# Reshaping a nanobody against hyaluronate lyase

Target, hyaluronate lyase: MQKLNINTHMWGYDVSEIEHETVTKSDHSMYSKFTYPNGFVLETEMHPDGTVNVKCNKPLRREADGSYTPIID

Starting nanobody, numbered sequentially: QVQLVESGGGVVQTGDSLMLSCTVSGHDFYDSIVGWFRQTPRKQREFVAAIFTFIGLRIYGNSVKGRFTVSRDNAKNMVYLRMNSLKPEDTAVYFCAVLDWSRSRLAKPESYSYWGQGTQVTVSS

Predicted complex (target, then binder):
Amino acid sequence: MQKLNINTHMWGYDVSEIEHETVTKSDHSMYSKFTYPNGFVLETEMHPDGTVNVKCNKPLRREADGSYTPIID
Amino acid sequence: QVQLVESGGGVVQTGDSLMLSCTVSGHDFYDSIVGWFRQTPRKQREFVAAIFTFIGLRIYGNSVKGRFTVSRDNAKNMVYLRMNSLKPEDTAVYFCAVLDWSRSRLAKPESYSYWGQGTQVTVSS
Repeated sequence: MQKLNINTHMWGYDVSEIEHETVTKSDHSMYSKFTYPNGFVLETEMHPDGTVNVKCNKPLRREADGSYTPIID
Repeated sequence: QVQLVESGGGVVQTGDSLMLSCTVSGHDFYDSIVGWFRQTPRKQREFVAAIFTFIGLRIYGNSVKGRFTVSRDNAKNMVYLRMNSLKPEDTAVYFCAVLDWSRSRLAKPESYSYWGQGTQVTVSS
């Protein structure tokens, strides 16, 4: 399985500047949402069967090391 | 069930680098949000960095961004904190912890359910 890495640290935001929500749903799914000041939004949902859904509102550039970097205008 | 053990602390000089490790063990280890905190005797635990272990998302506190890097090795159930350009102000006991997914705030120690025992980092002038 390919390792997933999403790079956002280069934007230099402090943890207090990033809106985030994490919740365990009634079906035991674990949901997270991150909203960055530059408009990037990332949502993940990890299901009990081991599947993970990842959504974001920007295209991703794949880096040479296999990580992904959001393309911000 | 979940146990965390930090390692790699020690005494270093200003400007040095040091890498801390956090081993996460237990039958319930899954992709999670692992945070690093640090504490001096007179202060609350300060948020240092966090990583979402499945997607590699890395988030830093303002006092360490640009100098510290968090990473993971999921095959070994390990999270790392690489600390570069260390300063005397970085002297603290460093803890790793796992976030409780119910309505959590990343920078708040109260949001973390499982904690390691801590490892001392001392940075000399």

All structures and binding changes here are computed, and none is confirmed by measurement.

## The CDR3 and CDR2 contacts

Is this binder improved by S102H?

Prediction: It appears not; binding worsens sharply. In CDR3, Ser102 only grazes the target's Thr24, and with histidine the model cannot place the binder reliably. The larger ring may not fit here.

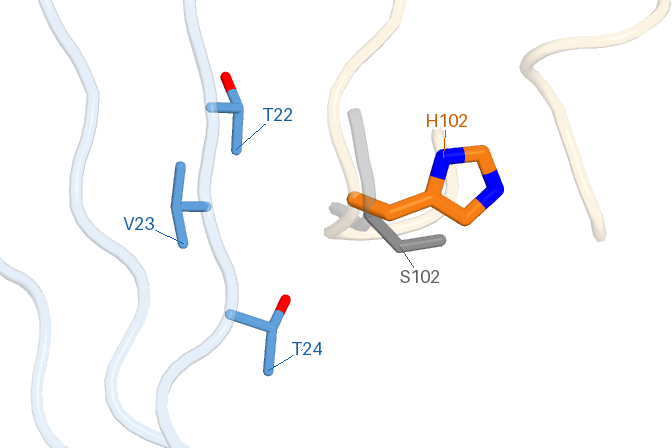
S102H near target Thr22, Val23 and Thr24, with the old side chain gray, the new one orange and target residues blue. Each close-up shows one of several predicted models, with close polar atoms joined by dashes; the text follows the consensus of the predictions, so the two can differ.

What's the likely effect of W101F?

Prediction: Likely no real change. CDR3's Trp101 rests against target Met30 and forms a backbone hydrogen bond with Thr24. Phenylalanine keeps Met30 and trades that bond for contact with Thr22, so tryptophan seems dispensable.

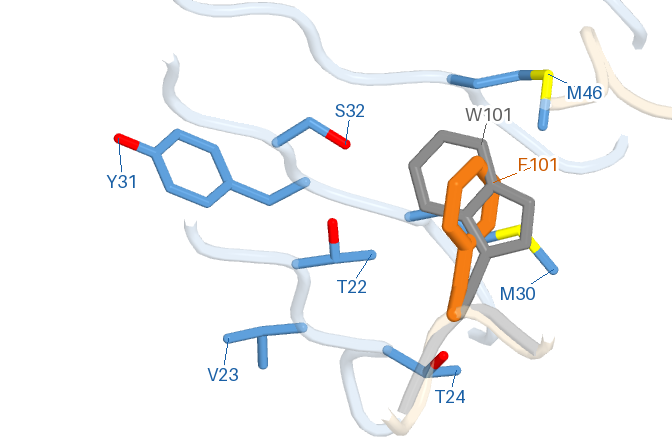
W101F beside target Thr22, Thr24 and Met30.

Does the I55N+G56S variant bind worse than its parent, the best design so far?

Prediction: Yes, far worse. CDR2's Ile55 nestles against target Leu4 and Thr44 and pairs its backbone with Ile6, while Gly56 skims the same stretch. The variant has no dependable pose. Lost hydrophobic contact or crowding at the glycine could be responsible.

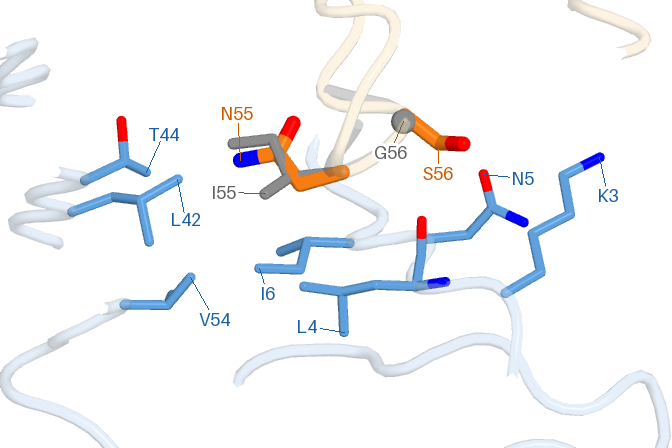
I55N+G56S laid onto the parent's pose, near target Leu4, Ile6 and Thr44.

Does the binder bind the target better with L106F?

Prediction: No, much worse. CDR3's Leu106 leans on target His20 and hydrogen-bonds to it through the backbone. With phenylalanine the binder's placement becomes uncertain, perhaps because this loop accommodates a rigid ring poorly.

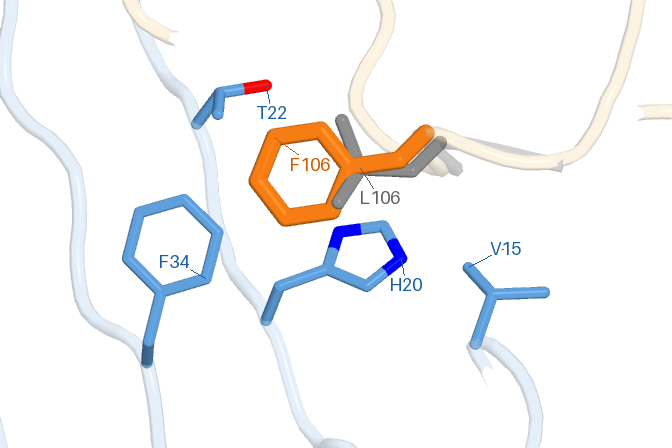
L106F laid onto the parent's pose, near target Val15, His20 and Phe34.

## The hydrophobic face and its rim

What does I33F+F54Y+W101R do to binding?

Prediction: It enhances binding. In CDR1, Ile33 only brushed target Thr22, whereas Phe33 meets target Phe34. CDR2's Tyr54 keeps the Val52 contact and adds Met46, which the binder's Phe52 now also reaches. Arg101 holds on to target Met30, though backbone bonds to Thr24 and His20 disappear.

Fuller hydrophobic packing may explain the gain, but no single replacement can be credited. This variant becomes the parent.

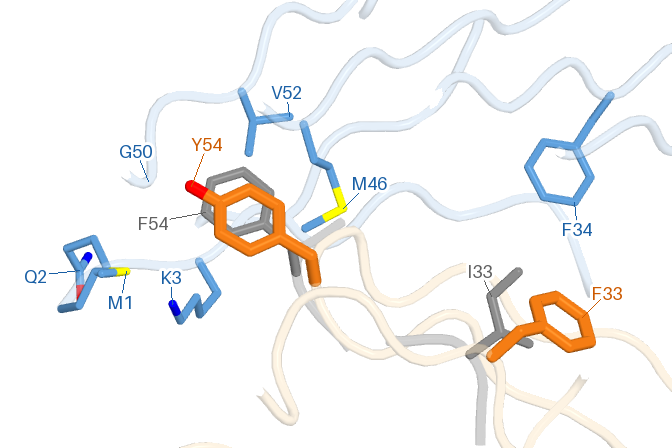
F54Y and I33F with target Phe34, Met46 and Val52.

Does I55T leave binding unchanged?

Prediction: No, binding falls steeply. The parent's Ile55 lies against target Leu4 and pairs backbones with Ile6; threonine yields no trustworthy pose. Threonine is branched like isoleucine but smaller and polar, so, as with asparagine, lost hydrophobic bulk is a plausible cause.

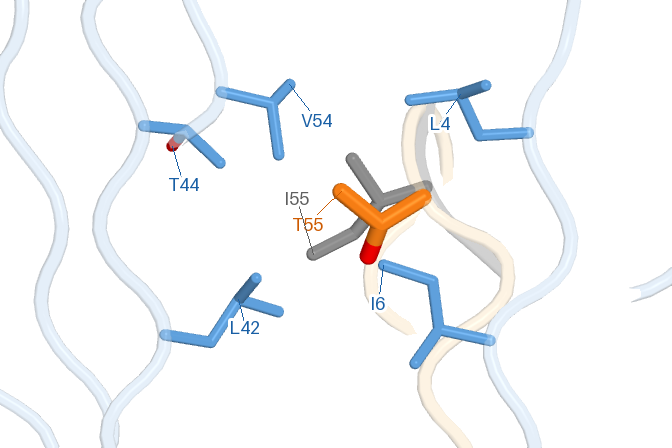
I55T among target Leu4, Ile6, Leu42, Thr44 and Val54.

Is this binder improved by T53V+R58E?

Prediction: It appears so. In CDR2, position 53 has no lasting target contact either way. Glu58 gives up arginine's hydrogen bonds to target Asn7 and His9 but still lies against His9. The binder's Ser104 gains a backbone bond to His20, while its Arg72 comes near the like-charged target Lys3.

These mixed changes do not clearly explain the gain. Both replacements are carried forward.

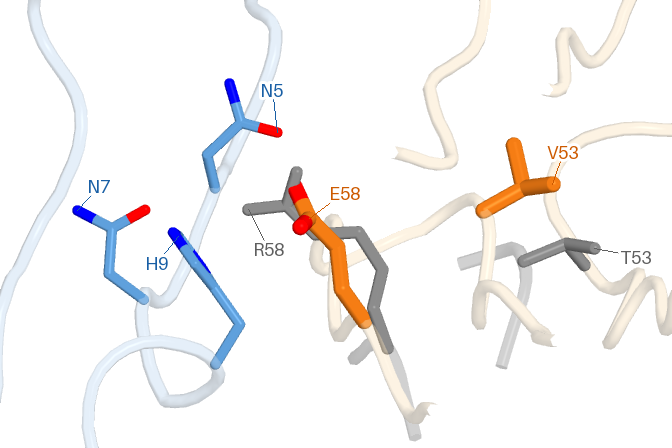
R58E and T53V, with target Asn5, Asn7 and His9.

## Around the target's His20 and Phe34

What's the likely effect of R103P+S104G?

Prediction: Likely no real change. CDR3 position 103 stays at the fringe as either residue. Gly104 swaps serine's backbone bond to target His20 for one with Thr22, and the binder's Leu106 bonds to His20 instead. This stretch seems to work mainly through its backbone. The parent stays.

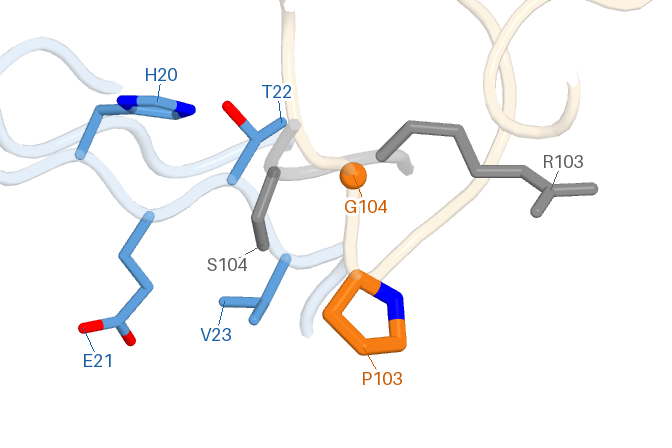
S104G and R103P along target His20 to Val23.

Is the D31E+R103G+L106F variant worse at binding than the parent?

Prediction: Yes, worse. CDR1's Glu31 touches target Met46 as aspartate did, and Gly103 remains peripheral. Phe106 reaches Val15 and Phe34 as well as His20, so more contact need not mean a better design. The earlier L106F result makes that ring a suspect, but the blame cannot be isolated.

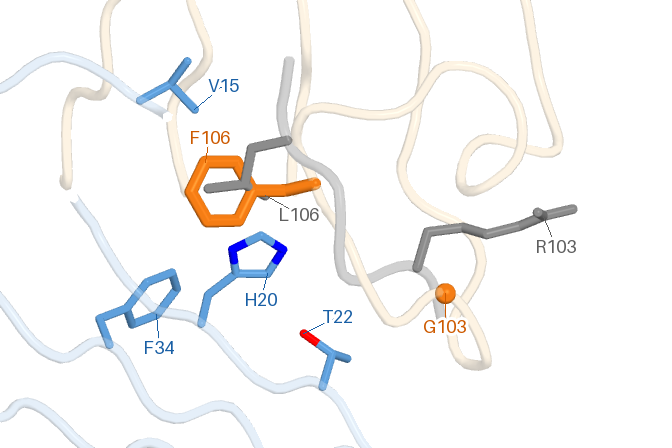
L106F and R103G near target Val15, His20, Thr22 and Phe34.

Does the binder bind the target better with L106E?

Prediction: No, far worse. Leu106 sits against target His20, and glutamate leaves the pose unresolved. A charge near the target's nonpolar Val15 and Phe34 is probably costly. With phenylalanine also faring badly, both size and hydrophobicity seem to matter.

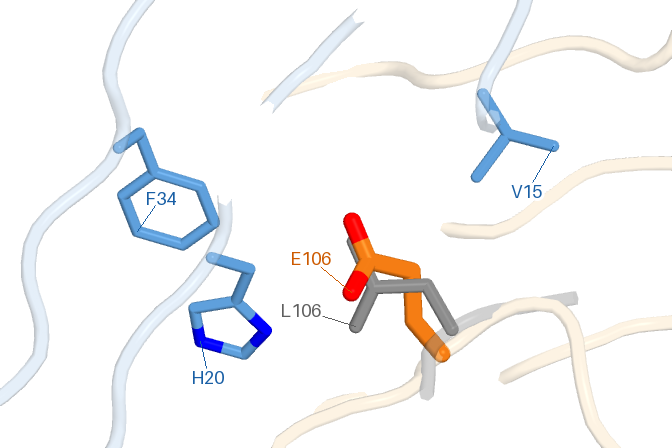
L106E beside target Val15, His20 and Phe34.

What does L57A+A107Y do to binding?

Prediction: It severely impairs binding, and no reliable pose emerges. CDR2's Leu57 fills space among target Thr8, Phe34 and Leu42, while CDR3's Ala107 abuts Val15. Shrinking the leucine may leave a cavity, and enlarging the alanine may cause a clash; either could suffice.

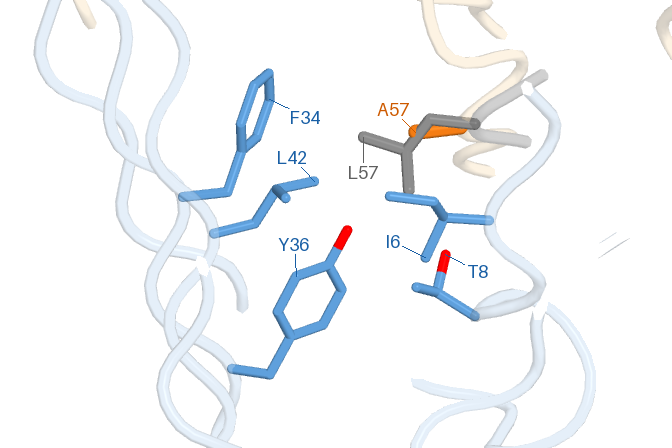
L57A among target Ile6, Thr8, Phe34, Tyr36 and Leu42.

## CDR1 and the loop flanks

Does D31T leave binding unchanged?

Prediction: No, binding goes up. The binder's Thr31 contacts target Met46, just as Asp31 did. An uncharged side chain with a methyl group may suit methionine better than a carboxylate does. This variant becomes the parent.

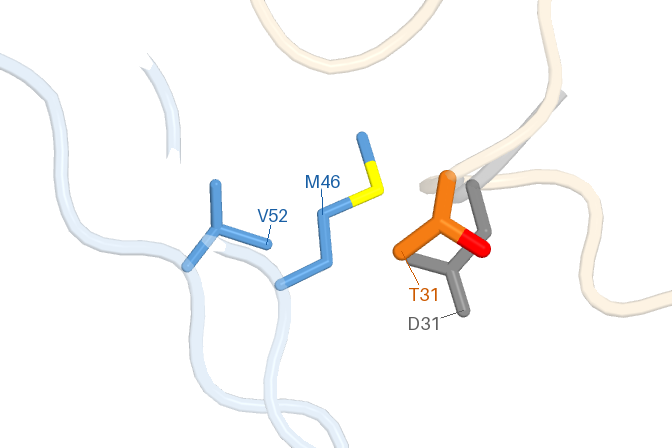
D31T beside target Met46 and Val52.

Is this binder improved by V34I+D100G+S113D?

Prediction: It appears not; binding worsens. None of these positions, 34 in CDR1 and the others in CDR3, steadily touches the target in the parent, and Gly100 merely grazes target Met30. The binder's Arg101 gains contact with Thr24, but its Ile55 loses Val54 and its Ser104 loses the His20 bond. The effect looks indirect.

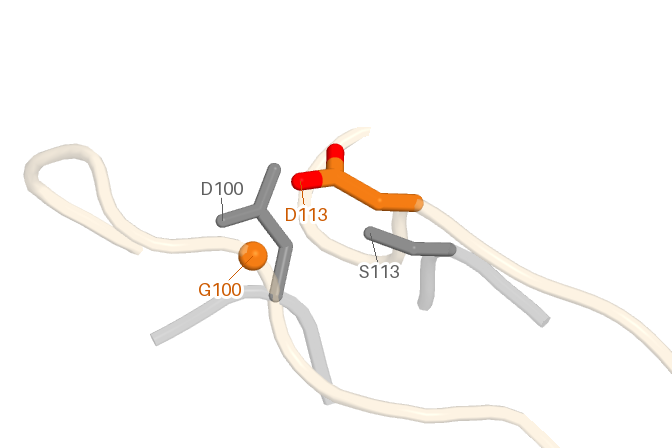
D100G and S113D, with no target residue close enough to draw.

What's the likely effect of G56A+S104R?

Prediction: Likely a large loss in binding. Gly56 forms a backbone bond with target Leu4; alanine loses it and presses against Asn5. Nearby, the binder's Ile55 loses Leu42 and Val54, and its Arg72 no longer bonds to Leu4. Arg104 gives up serine's bond to His20 and makes only glancing contact.

The added methyl may displace CDR2, though the arginine could share the blame.

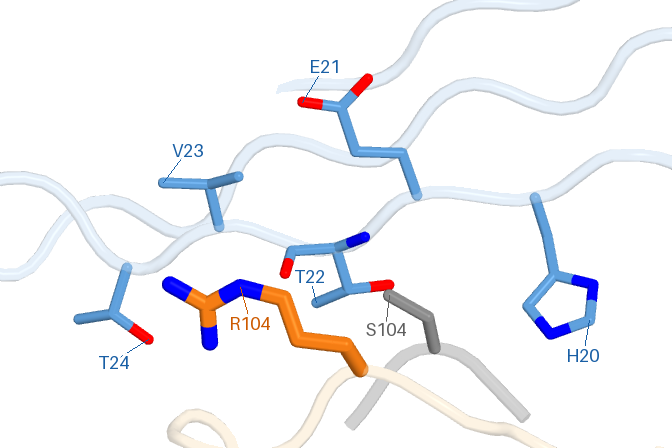
S104R along target His20 to Thr24.

Is the D100G variant worse at binding than the parent?

Prediction: Yes, worse. Neither aspartate nor glycine holds a target contact here. The binder's Leu106 gains a backbone bond to target His20, while its Ile59 loses Ile18. Asp100 may help shape CDR3, which glycine would loosen.

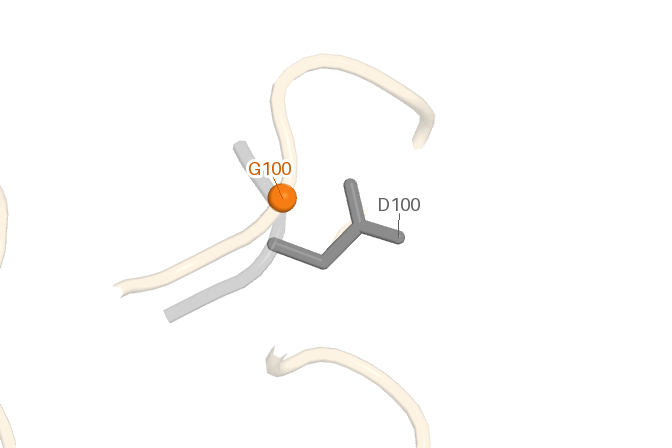
D100G, with no target residue near enough to show.

Does the binder bind the target better with D28S?

Prediction: No, worse. This CDR1 position has no steady target contact before or after. The binder's Arg101 gains a backbone bond to target Thr24 and its Ile55 loses Val54, but these shifts offer no clear explanation.

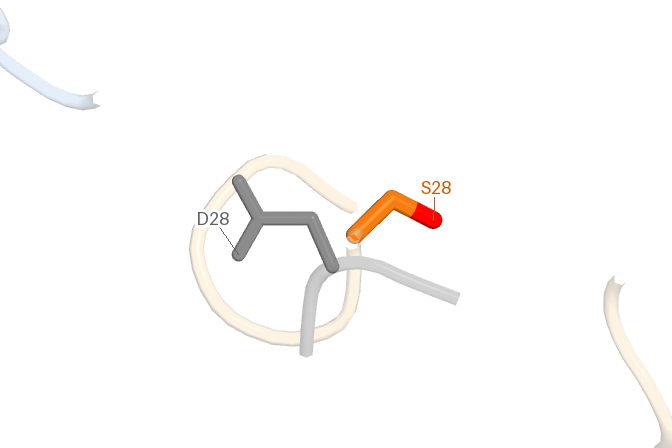
D28S, with no target residue within drawing range.

What does V34I+D100G do to binding?

Prediction: It impairs binding. The binder's Ile34 stays off the target, and Gly100 just skims target Met30. CDR3 gains backbone bonds to His20 and Thr22, but CDR2 loses contact with Ile18, Leu42 and Val54. The loss resembles that from D100G alone.

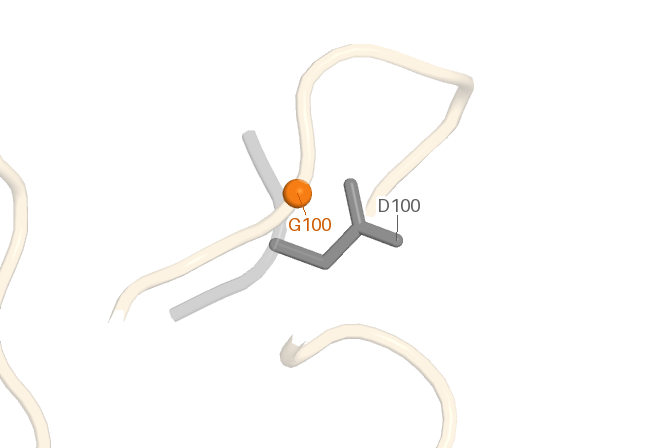
D100G, shown without target residues because none is close.

Does V34I leave binding unchanged?

Prediction: Yes, essentially unchanged. Neither valine nor isoleucine at this binder position steadily touches the target, and the extra carbon seems tolerated. That points to D100G as the liability in the preceding pair. The parent stays.

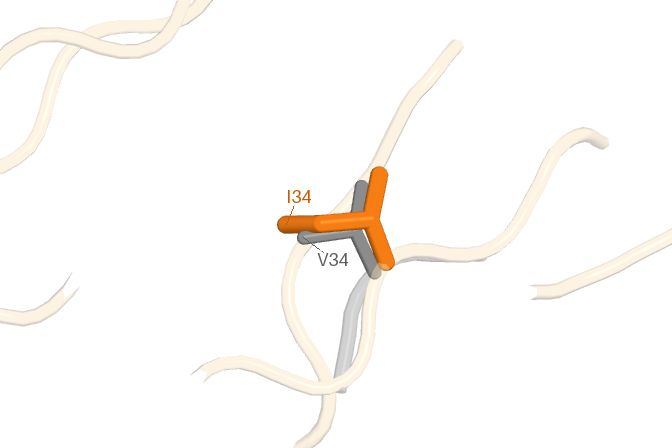
V34I, with no target residue close enough to include.

## What this target wants

The best design carries D31T+I33F+T53V+F54Y+R58E+W101R. It is predicted to bind far better than the starting nanobody, with moderate confidence in the modelled interface.

Final sequence: QVQLVESGGGVVQTGDSLMLSCTVSGHDFYTSFVGWFRQTPRKQREFVAAIFVYIGLEIYGNSVKGRFTVSRDNAKNMVYLRMNSLKPEDTAVYFCAVLDRSRSRLAKPESYSYWGQGTQVTVSS

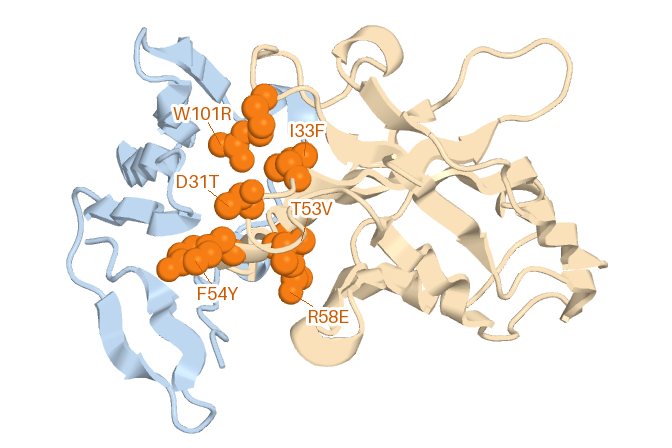
The final complex, with the target pale blue, the binder pale orange and side chains that differ from the start as orange spheres.

The predictions favor a hydrophobic CDR2. The binder's Ile55 covers target Leu4, Ile6, Leu42 and Val54, while Leu57 and Ile59 converge on target Phe34. Gly56 lets the backbone approach Leu4. Aromatic binder residues at 33, 52 and 54 extend this surface across target Phe34, Met46 and Val52, and uncharged threonine is preferred to aspartate at 31.

In CDR3, the predictions favor leucine at 106 against target His20 and keeping small residues at 102, 104 and 107, though the evidence for the last two comes from combined replacements. Positions 101 and 103 appear more forgiving.

They argue against polar residues at 55, a ring or negative charge at 106 and, less certainly, enlarging Gly56 or shrinking Leu57. They also favor keeping the binder's Asp28 and Asp100, although neither steadily touches the target.